Nanobody design against a bacterial DUF1788 domain-containing protein

The target was a bacterial DUF1788 domain-containing protein: MSDSLSERLAEVLPRITSEAFLSSQGIGNEIACYIFDYPASKELRVREHIEVLLENFSRYHKDKSVLHLDLLDVVVTYLKKRGLFDKTLKMESTKGGAAVLRALKGPLSAEKLRDFIATEYEPTNYDLLLLSGVGSVWPMLRAHSLLNCLHTVVEKTPLVMFYPGSFDGTTLRLFGRITTASRPGTKHYYRAFILVPRGNQP

The starting nanobody, numbered sequentially rather than by an antibody scheme, was: DVQLVESGGGVVQPGGSLRLSCVASGYSVSRLITGWYRQAPGKEREKVAHITRKGRTDYADSAKGRFTISRDESKNTVYLQMNSLRPEDTAAYYCRARDGLRSKVYWGQGTLVTVSS

Modelled complex:
Amino acid sequence: MSDSLSERLAEVLPRITSEAFLSSQGIGNEIACYIFDYPASKELRVREHIEVLLENFSRYHKDKSVLHLDLLDVVVTYLKKRGLFDKTLKMESTKGGAAVLRALKGPLSAEKLRDFIATEYEPTNYDLLLLSGVGSVWPMLRAHSLLNCLHTVVEKTPLVMFYPGSFDGTTLRLFGRITTASRPGTKHYYRAFILVPRGNQP
Amino acid sequence: DVQLVESGGGVVQPGGSLRLSCVASGYSVSRLITGWYRQAPGKEREKVAHITRKGRTDYADSAKGRFTISRDESKNTVYLQMNSLRPEDTAAYYCRARDGLRSKVYWGQGTLVTVSS
């Protein structure tokens, strides 16, 4: 019959277009981040659904101002503007991916990318932010590190993140195994919520 | 199919005024963030002003108090009213619109403003 991913995907649009959702804000200095987790093996199906969401916003929710950021596209745009993109391609072809990761640790810090996002995309001008491409930029960019510093440039705009892994309400596990949860006592500037629960699971 | 066409540039004396127009086709200006940028010879293109979908405006420090951005949805047009013009305002002025859904940016071809001293 229908699979649970397809049923969960169908719930995304009604939830993110509701007045209650769009009027929601972070608490204090935090942004509200709503996680749609999914098995990484289903990446193509989720990407196809994101296109359906974008088309629905374009045609049927014209009163909503939405910013969609695919993190790989953001990184590529950033590297091009820094004059680093061609160098990165050449390094990958001659020295491999590990060399690229080492070389990009400084240029791709979460803070530098936050500042770039503020300047290039101006996210405070939108009612809703959608983030995708989390798996495509790992480990060059860790999504939770970026989310933790985005509060200064996103303010109170609700944010939906499509996450290839699992989120149980407390811990994010990229690809189902790579923990990105903060330690107790570590200050967060975002609070994560489950967007569409996985059926009747606790 | 999406185009932005600027008009209203010209030559003016210091202290004068001009109104630039940016007519859009292929989409509604009310659903986009629209703005004006300028590029003087030998300089990088810089933001002058923008207007959001909900009508909030923002201005570069160099434009505050002298320039006003506005929008007329019935004509699908965004305006930049420029008053108290100075020689340093001489530049090509470009209309820019962003569609956040696709992270796509549209530029016009530009209109030249010359303020002769």

Nothing was assayed, and all structures and effects on binding were model predictions.

Round 1 put serine in place of the nanobody's Arg31, valine in place of Leu101 and tryptophan in place of Arg102. Arg31 had rested against target Lys62, and Leu101 against target Leu54, Phe57, Ser58 and Val66. Arg102 had formed salt bridges with target Glu51 and Glu55. Computed against the starting design, which served as the template, the mutations were strongly negative for binding. No reliable pose emerged. Lost charge pairing may have contributed.

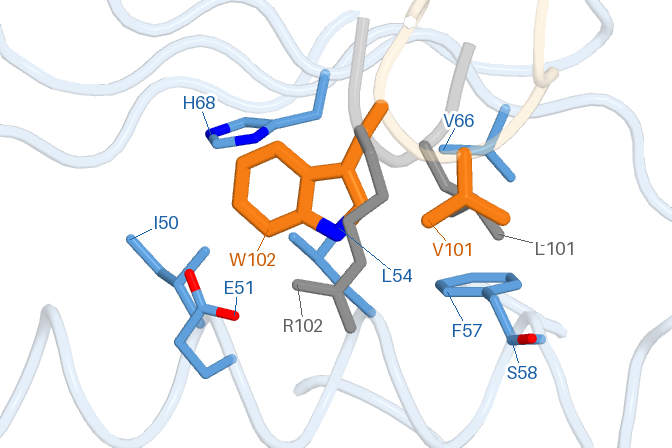
Trp102 and Val101 overlaid on the template's pose near target Glu51, Leu54 and Val66, with old side chains gray, new ones orange and target residues blue. The close-ups each come from a single predicted structure, whose polar contacts are dashed; the text follows the consensus of the predictions, so the two can differ.

Round 2 put glycine in place of Arg31, asparagine in place of Arg56 and threonine in place of Arg102. These arginines had met the target at Lys62, the Thr124 backbone and the helical Glu51 and Glu55, respectively. The variant was predicted to be a much weaker binder than the template. It could not be placed with confidence, perhaps because the short, neutral replacements lacked arginine's reach and charge.

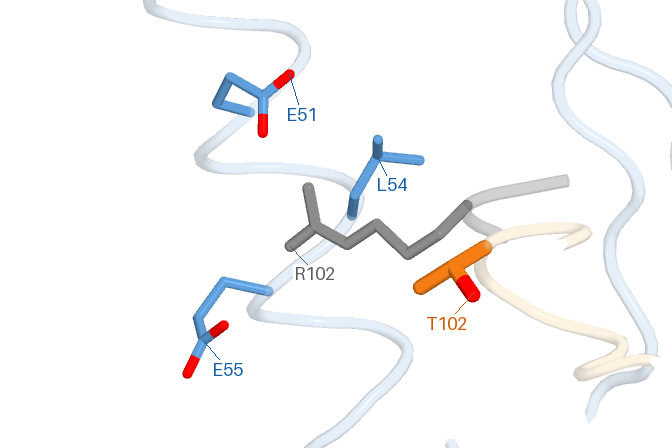
Thr102 overlaid on the template's pose, with target Glu51, Leu54 and Glu55.

Round 3 tried glycine in place of Ile33, tryptophan in place of Leu101 and asparagine in place of Arg102. Ile33 had lain against target Asn125 and Tyr126, and the other two against the target helix carrying Leu54. Predicted affinity came out far behind the template's. The pose was uncertain, but tryptophan may have been too bulky for the leucine's space.

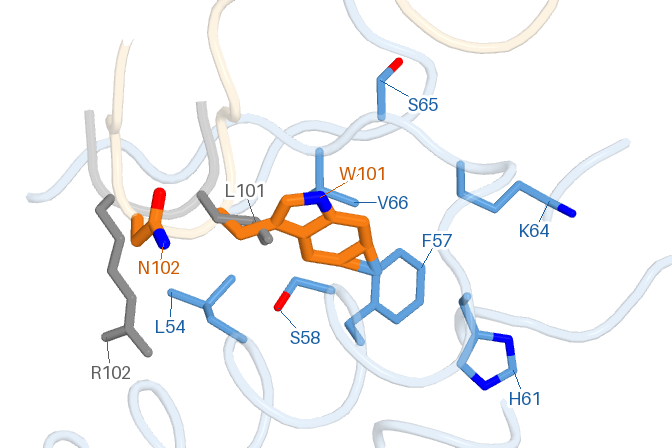
Trp101 and Asn102, with target Leu54, Phe57, Ser58 and Val66.

Round 4 put tyrosine in place of Arg31, threonine in place of Lys54 and glutamate in place of Ser103. Arg31 had touched target Lys62, Lys54 had paired with target Asp127, and Ser103 had hydrogen-bonded to the backbone of target His68. Relative to the template, the computed effect on binding was strongly negative. No dependable pose was found. Removing a positive charge and adding a negative one plausibly suited these acidic parts of the target poorly.

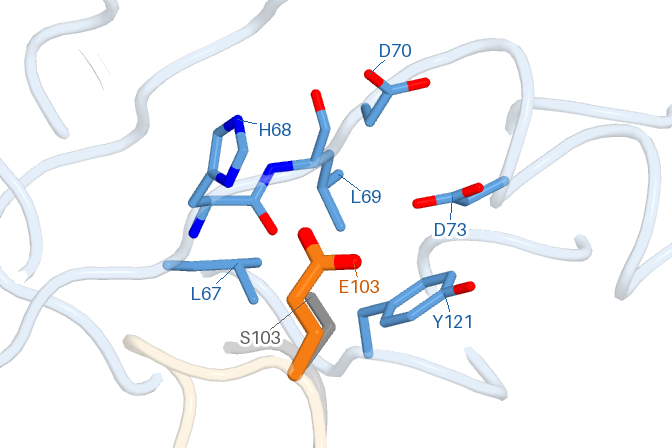
Glu103 overlaid on the template's pose, with target His68, Asp70 and Asp73.

Round 5 tried valine in place of Ile33, glutamate in place of Arg53 and phenylalanine in place of Arg98. Ile33 had contacted target Asn125 and Tyr126. Arg53 had reached the target's Asp63 backbone, Ser65 and Asp127, while Arg98 had bonded to target Glu120 and leaned on Tyr121. Built from the template, this variant was modelled as much the stronger binder and became the new template.

Phe98 settled against target Leu67 and Tyr121, Glu53 kept only the contact with target Ser65, and Val33 just grazed target Tyr126. Arg31 gained a hydrogen bond to the backbone of target Lys64, while Arg102 came away from target Leu54. Covering a hydrophobic patch with the ring may have outweighed the lost salt bridges, though no mutation was tested alone.

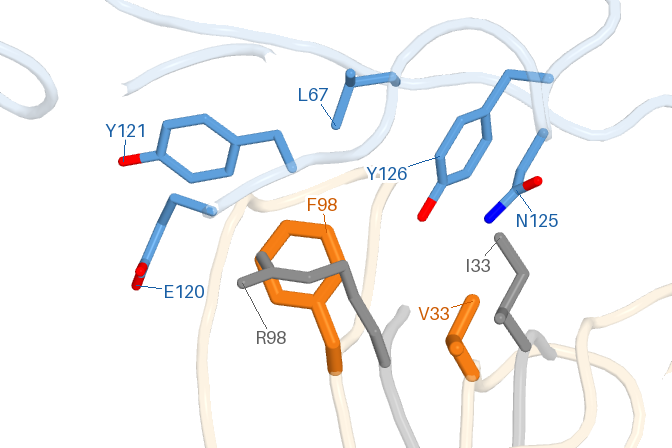
Phe98 and Val33, with target Leu67, Tyr121 and Tyr126.

Round 6 put arginine in place of Phe98, alanine in place of Leu101 and asparagine in place of Ser103. Phe98 had covered target Leu67 and Tyr121, Leu101 had sat between the target's helix and Val66, and Ser103 had bonded to the backbone of target His68. Predicted affinity came out far ahead of the template's, and this variant took over as template.

Arg98 recovered its salt bridge and backbone hydrogen bond with target Glu120. Ala101 still touched target Leu54 and kept its backbone bond to Val66, while Asn103 lay against target Tyr121. Elsewhere, Val33 closed on target Tyr126, and His50 gained packing and a hydrogen bond with target Asn125. The smaller residue at 101 may have let the nanobody seat differently, but its share could not be separated from the others.

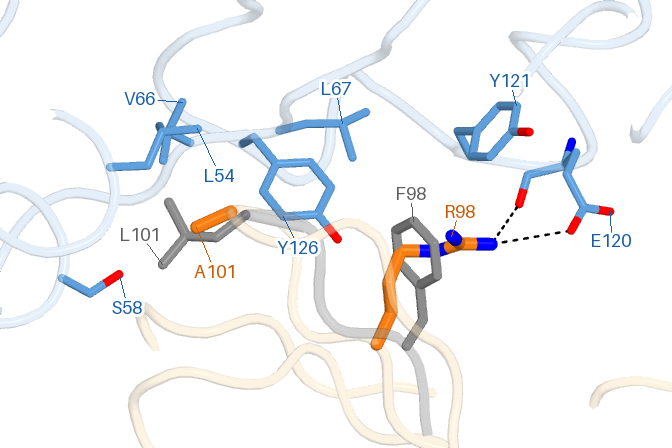
Ala101 and Arg98, with target Leu54, Val66, Glu120 and Tyr121.

Round 7 tried aspartate in place of Arg31, phenylalanine in place of Gly100 and leucine in place of Ala101. Arg31 had hydrogen-bonded to the target backbone at Lys62 and Lys64. Gly100 and Ala101 had paired, backbone to backbone, with target His68 and Val66. Computed against the template, the set was strongly negative for binding. The pose was unresolved. Aspartate could not donate arginine's hydrogen bonds, and a ring at 100 may have obstructed pairing with the target strand.

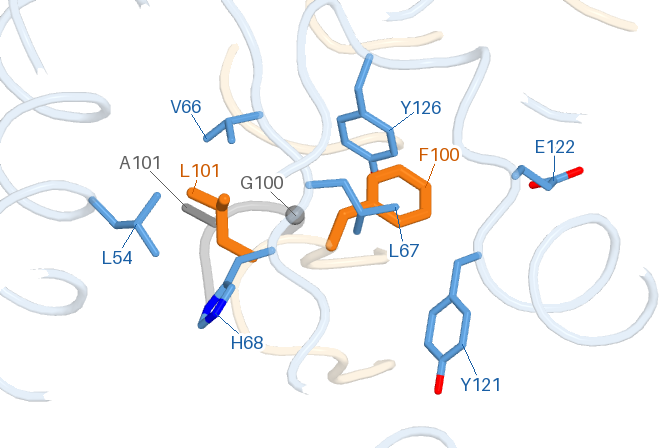
Phe100 and Leu101 overlaid on the template's pose, with target Val66, Leu67 and His68.

Round 8 put lysine in place of Arg31, serine in place of Arg96 and lysine in place of Arg102. Arg31 had held the target loop at Lys62 and Lys64, whereas Arg96 and Arg102 had only brushed target Glu120 and Glu55. The variant was predicted to bind much more weakly than the template and had no trustworthy pose. Lysine preserved the charge, so arginine's broader hydrogen-bonding group may have mattered, as may the charge lost at 96.

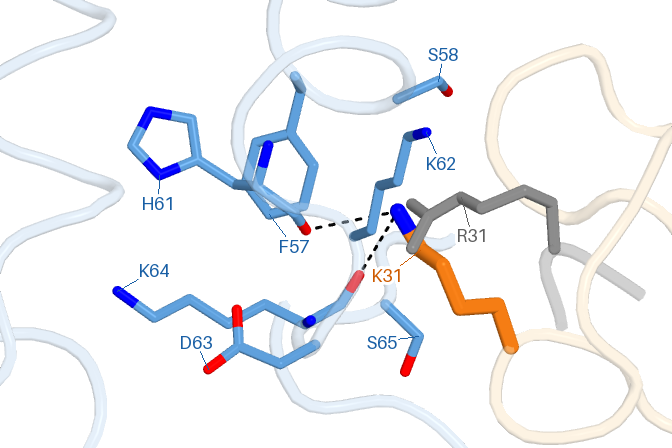
Lys31, with target Lys62, Asp63 and Lys64.

Round 9 tried glutamine in place of Arg31, methionine in place of Arg98 and leucine in place of Gly100. The old residues had bonded to the target's Lys62 loop, Glu120 and His68 backbone, respectively. Modelled affinity fell far behind the template's. With no reliable placement, lost polar contacts and crowding at the strand were only possible explanations.

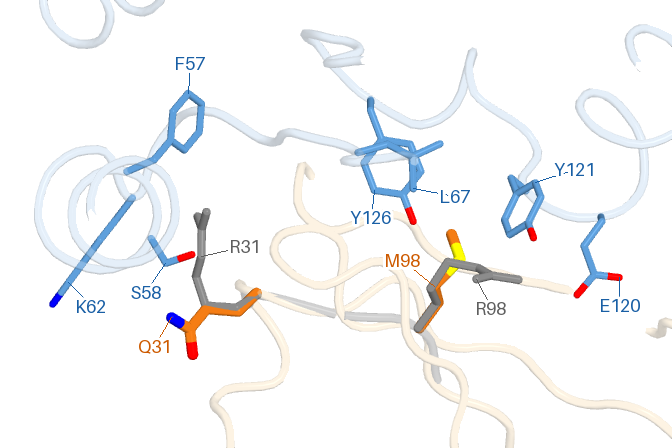
Met98 and Gln31 overlaid on the template's pose, with target Lys62, Glu120 and Tyr121.

Round 10 put aspartate in place of Tyr27, histidine in place of Arg56 and leucine in place of Arg98. Tyr27 had skimmed target Ser58, Arg56 had bonded to the backbone of target Thr124, and Arg98 had engaged target Glu120 and Tyr121. Compared with the template, the computed result was negative for binding.

Asp27 and His56 made no lasting contact. Leu98 packed against target Tyr121 and Tyr126, and Arg96 picked up a bond to the backbone of target Glu120. However, Arg31 lost its bond to target Lys64, and His50 and Lys54 lost packing against target Asn125 and Asp127. Hydrophobic contact at 98 seemed to make up only partly for the losses.

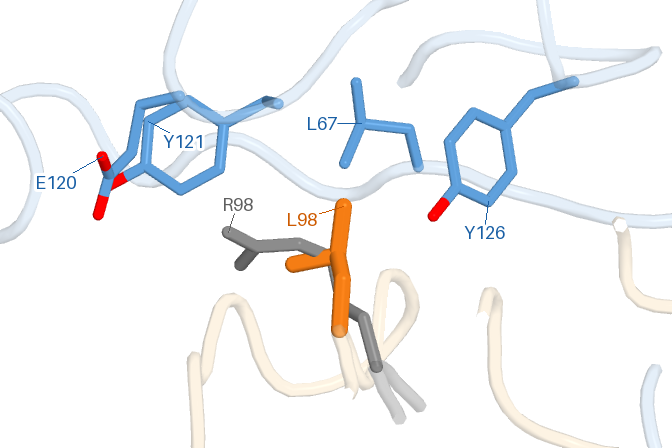
Leu98, with target Leu67, Glu120, Tyr121 and Tyr126.

Round 11 tried aspartate in place of Tyr27, leucine in place of Arg31 and glycine in place of Ala101. Tyr27 had lightly touched target Ser58, Arg31 had bonded to target Lys62 and Lys64, and Ala101 had met target Leu54 and Val66. The variant was modelled as a far weaker binder than the template.

The nanobody shifted. Neither Asp27 nor Leu31 held a steady contact, and the backbones of Gly101 and Glu53 bonded to target Glu155 and Asn125, respectively. Val33 left target Tyr126, Lys47 lost its salt bridge to target Glu122, and His50 lost its bond to target Asn125. The replaced side chains had probably helped keep the interface in register.

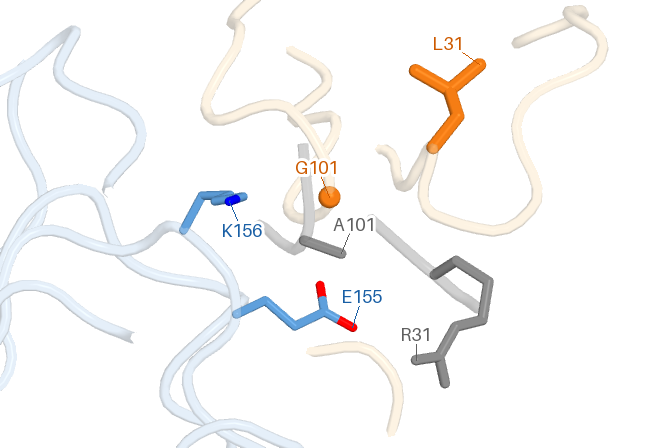
Leu31 and Gly101, with target Glu155 and Lys156 and the template overlaid on the new pose.

Round 12 put leucine in place of Arg96, threonine in place of Gly100 and leucine in place of Ala101. Arg96 had scarcely reached target Glu120, while the other two had run along the target strand at His68 and Val66. Predicted affinity came out far behind the template's, and the pose was uncertain. Leucine at 101 had been accommodated in earlier templates, so branching at 100 or the change at 96 seemed likelier to have unsettled it.

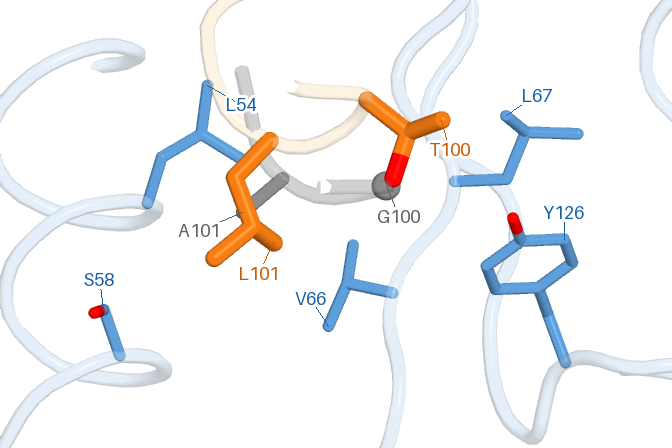
Leu101 and Thr100, with target Leu54, Val66 and Leu67.

Round 13 tried arginine in place of His50, asparagine in place of Gly100 and tyrosine in place of Ala101. His50 had bonded to target Asn125, and Gly100 and Ala101 to the target strand. Computed against the template, the mutations were strongly negative for binding. No convincing pose resulted. All three replacements were larger and may have crowded closely fitting surfaces.

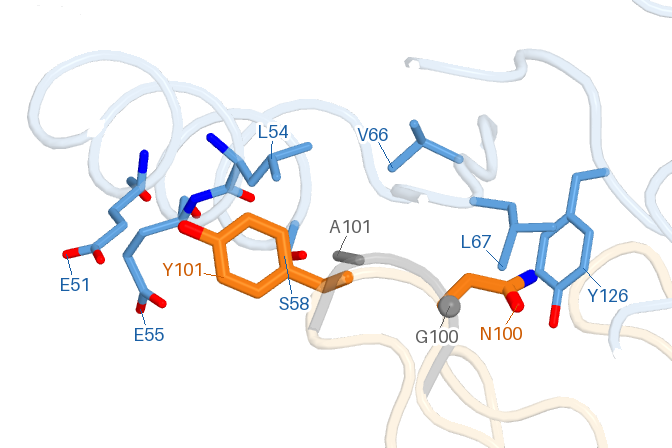
Tyr101 and Asn100 overlaid on the template's pose, with target Leu54, Ser58 and Val66.

Round 14 put lysine in place of Arg56, serine in place of Arg98 and glycine in place of Ala101. Arg56 had contacted target Thr124, Arg98 target Glu120 and Tyr121, and Ala101 target Leu54 and Val66. The variant was expected to bind far more weakly than the template and could not be positioned reliably. Serine probably offered neither the salt bridge nor the packing of larger residues at 98, and glycine may have loosened the loop.

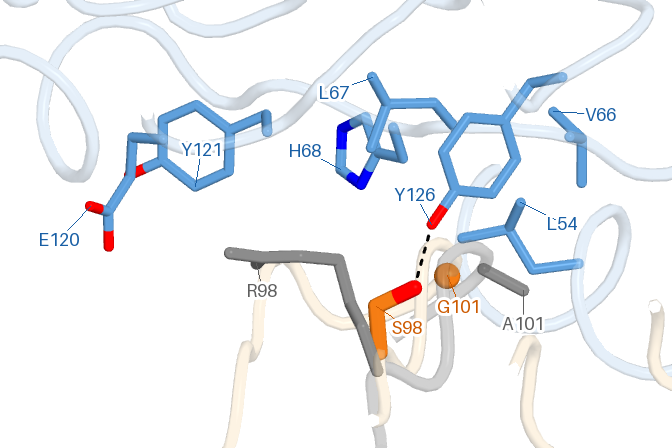
Ser98 and Gly101, with target Leu54, Val66, Glu120 and Tyr121.

Round 15 tried serine in place of Arg56, alanine in place of Arg98 and glycine in place of Ala101, again changing the side chains that met target Thr124, Glu120 and Leu54. Modelled affinity trailed the template's by a wide margin, with no clear pose. This fitted a need for a substantial side chain at 98, although both rounds also removed Arg56 and the methyl group of Ala101.

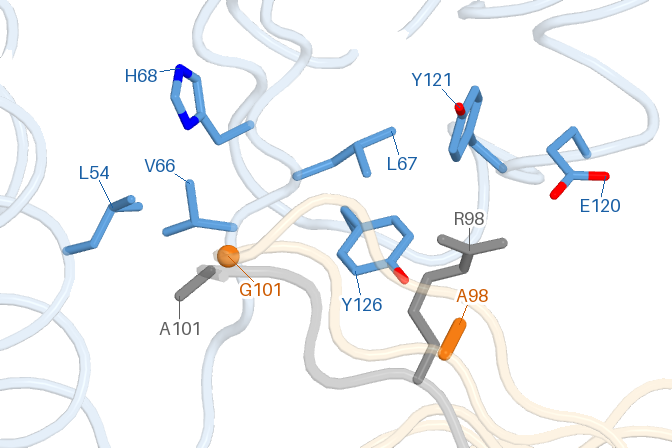
Gly101 and Ala98, with target Leu54, Val66, Glu120 and Tyr121.

Round 16 put valine in place of Glu53, isoleucine in place of Thr57 and tyrosine in place of Arg102. Glu53 had rested on target Ser65, Thr57 had made no stable contact, and Arg102 had grazed target Glu55. Against the template, the computed effect on binding was strongly negative.

Val53 packed against target Asp63, Lys64 and Ser65, Tyr102 against target Leu54, and Arg31 against target Lys62. The added packing did not explain the loss. The nanobody's Lys54 came close to target Lys64, however, so repulsion between like charges may have contributed.

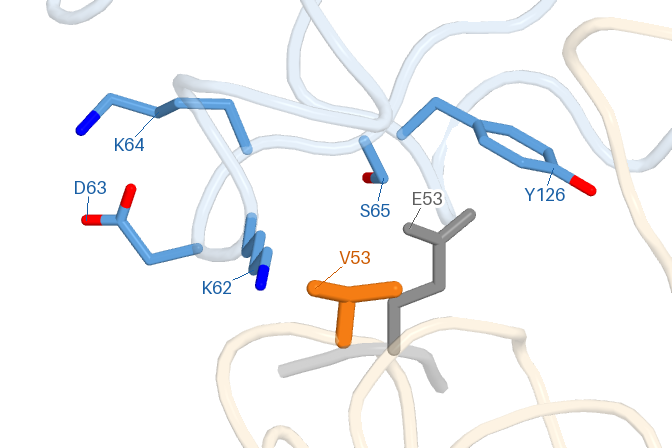
Val53, with target Asp63, Lys64 and Ser65.

The best design overall came from round 6. It differed from the start by Val33, Glu53, Ala101 and Asn103, had a confidently modelled interface and was predicted to bind far better. Its sequence was: DVQLVESGGGVVQPGGSLRLSCVASGYSVSRLVTGWYRQAPGKEREKVAHITEKGRTDYADSAKGRFTISRDESKNTVYLQMNSLRPEDTAAYYCRARDGARNKVYWGQGTLVTVSS

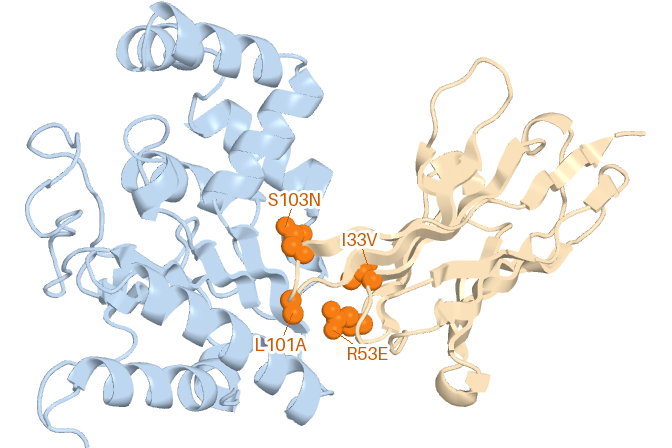
The whole final complex, with the target pale blue, the nanobody pale orange and side chains that differ from the start as orange spheres.

The predictions favored a CDR3 that paired its backbone with the target strand at Val66 and His68, using glycine at 100 and alanine at 101, with Asn103 against target Tyr121. At nanobody position 98 they favored a large side chain lying on that same tyrosine. Phenylalanine was accommodated, while arginine also paired with target Glu120. Arg31 held the target backbone at Lys62 and Lys64, and Glu53 rested on target Ser65. Val33, His50 and Thr52 covered target Asn125 and Tyr126, while the basic Lys47, Lys54 and Arg56 met target Glu122, Asp127 and the Thr124 backbone.

The predictions disfavored variants that added a side chain at nanobody position 100, put glycine or an aromatic residue at 101, made 98 small, or replaced Arg31, Arg56 or Arg102. Bringing a lysine close to target Lys64 also looked best avoided. Because mutations always came in groups, each of these preferences remained an inference.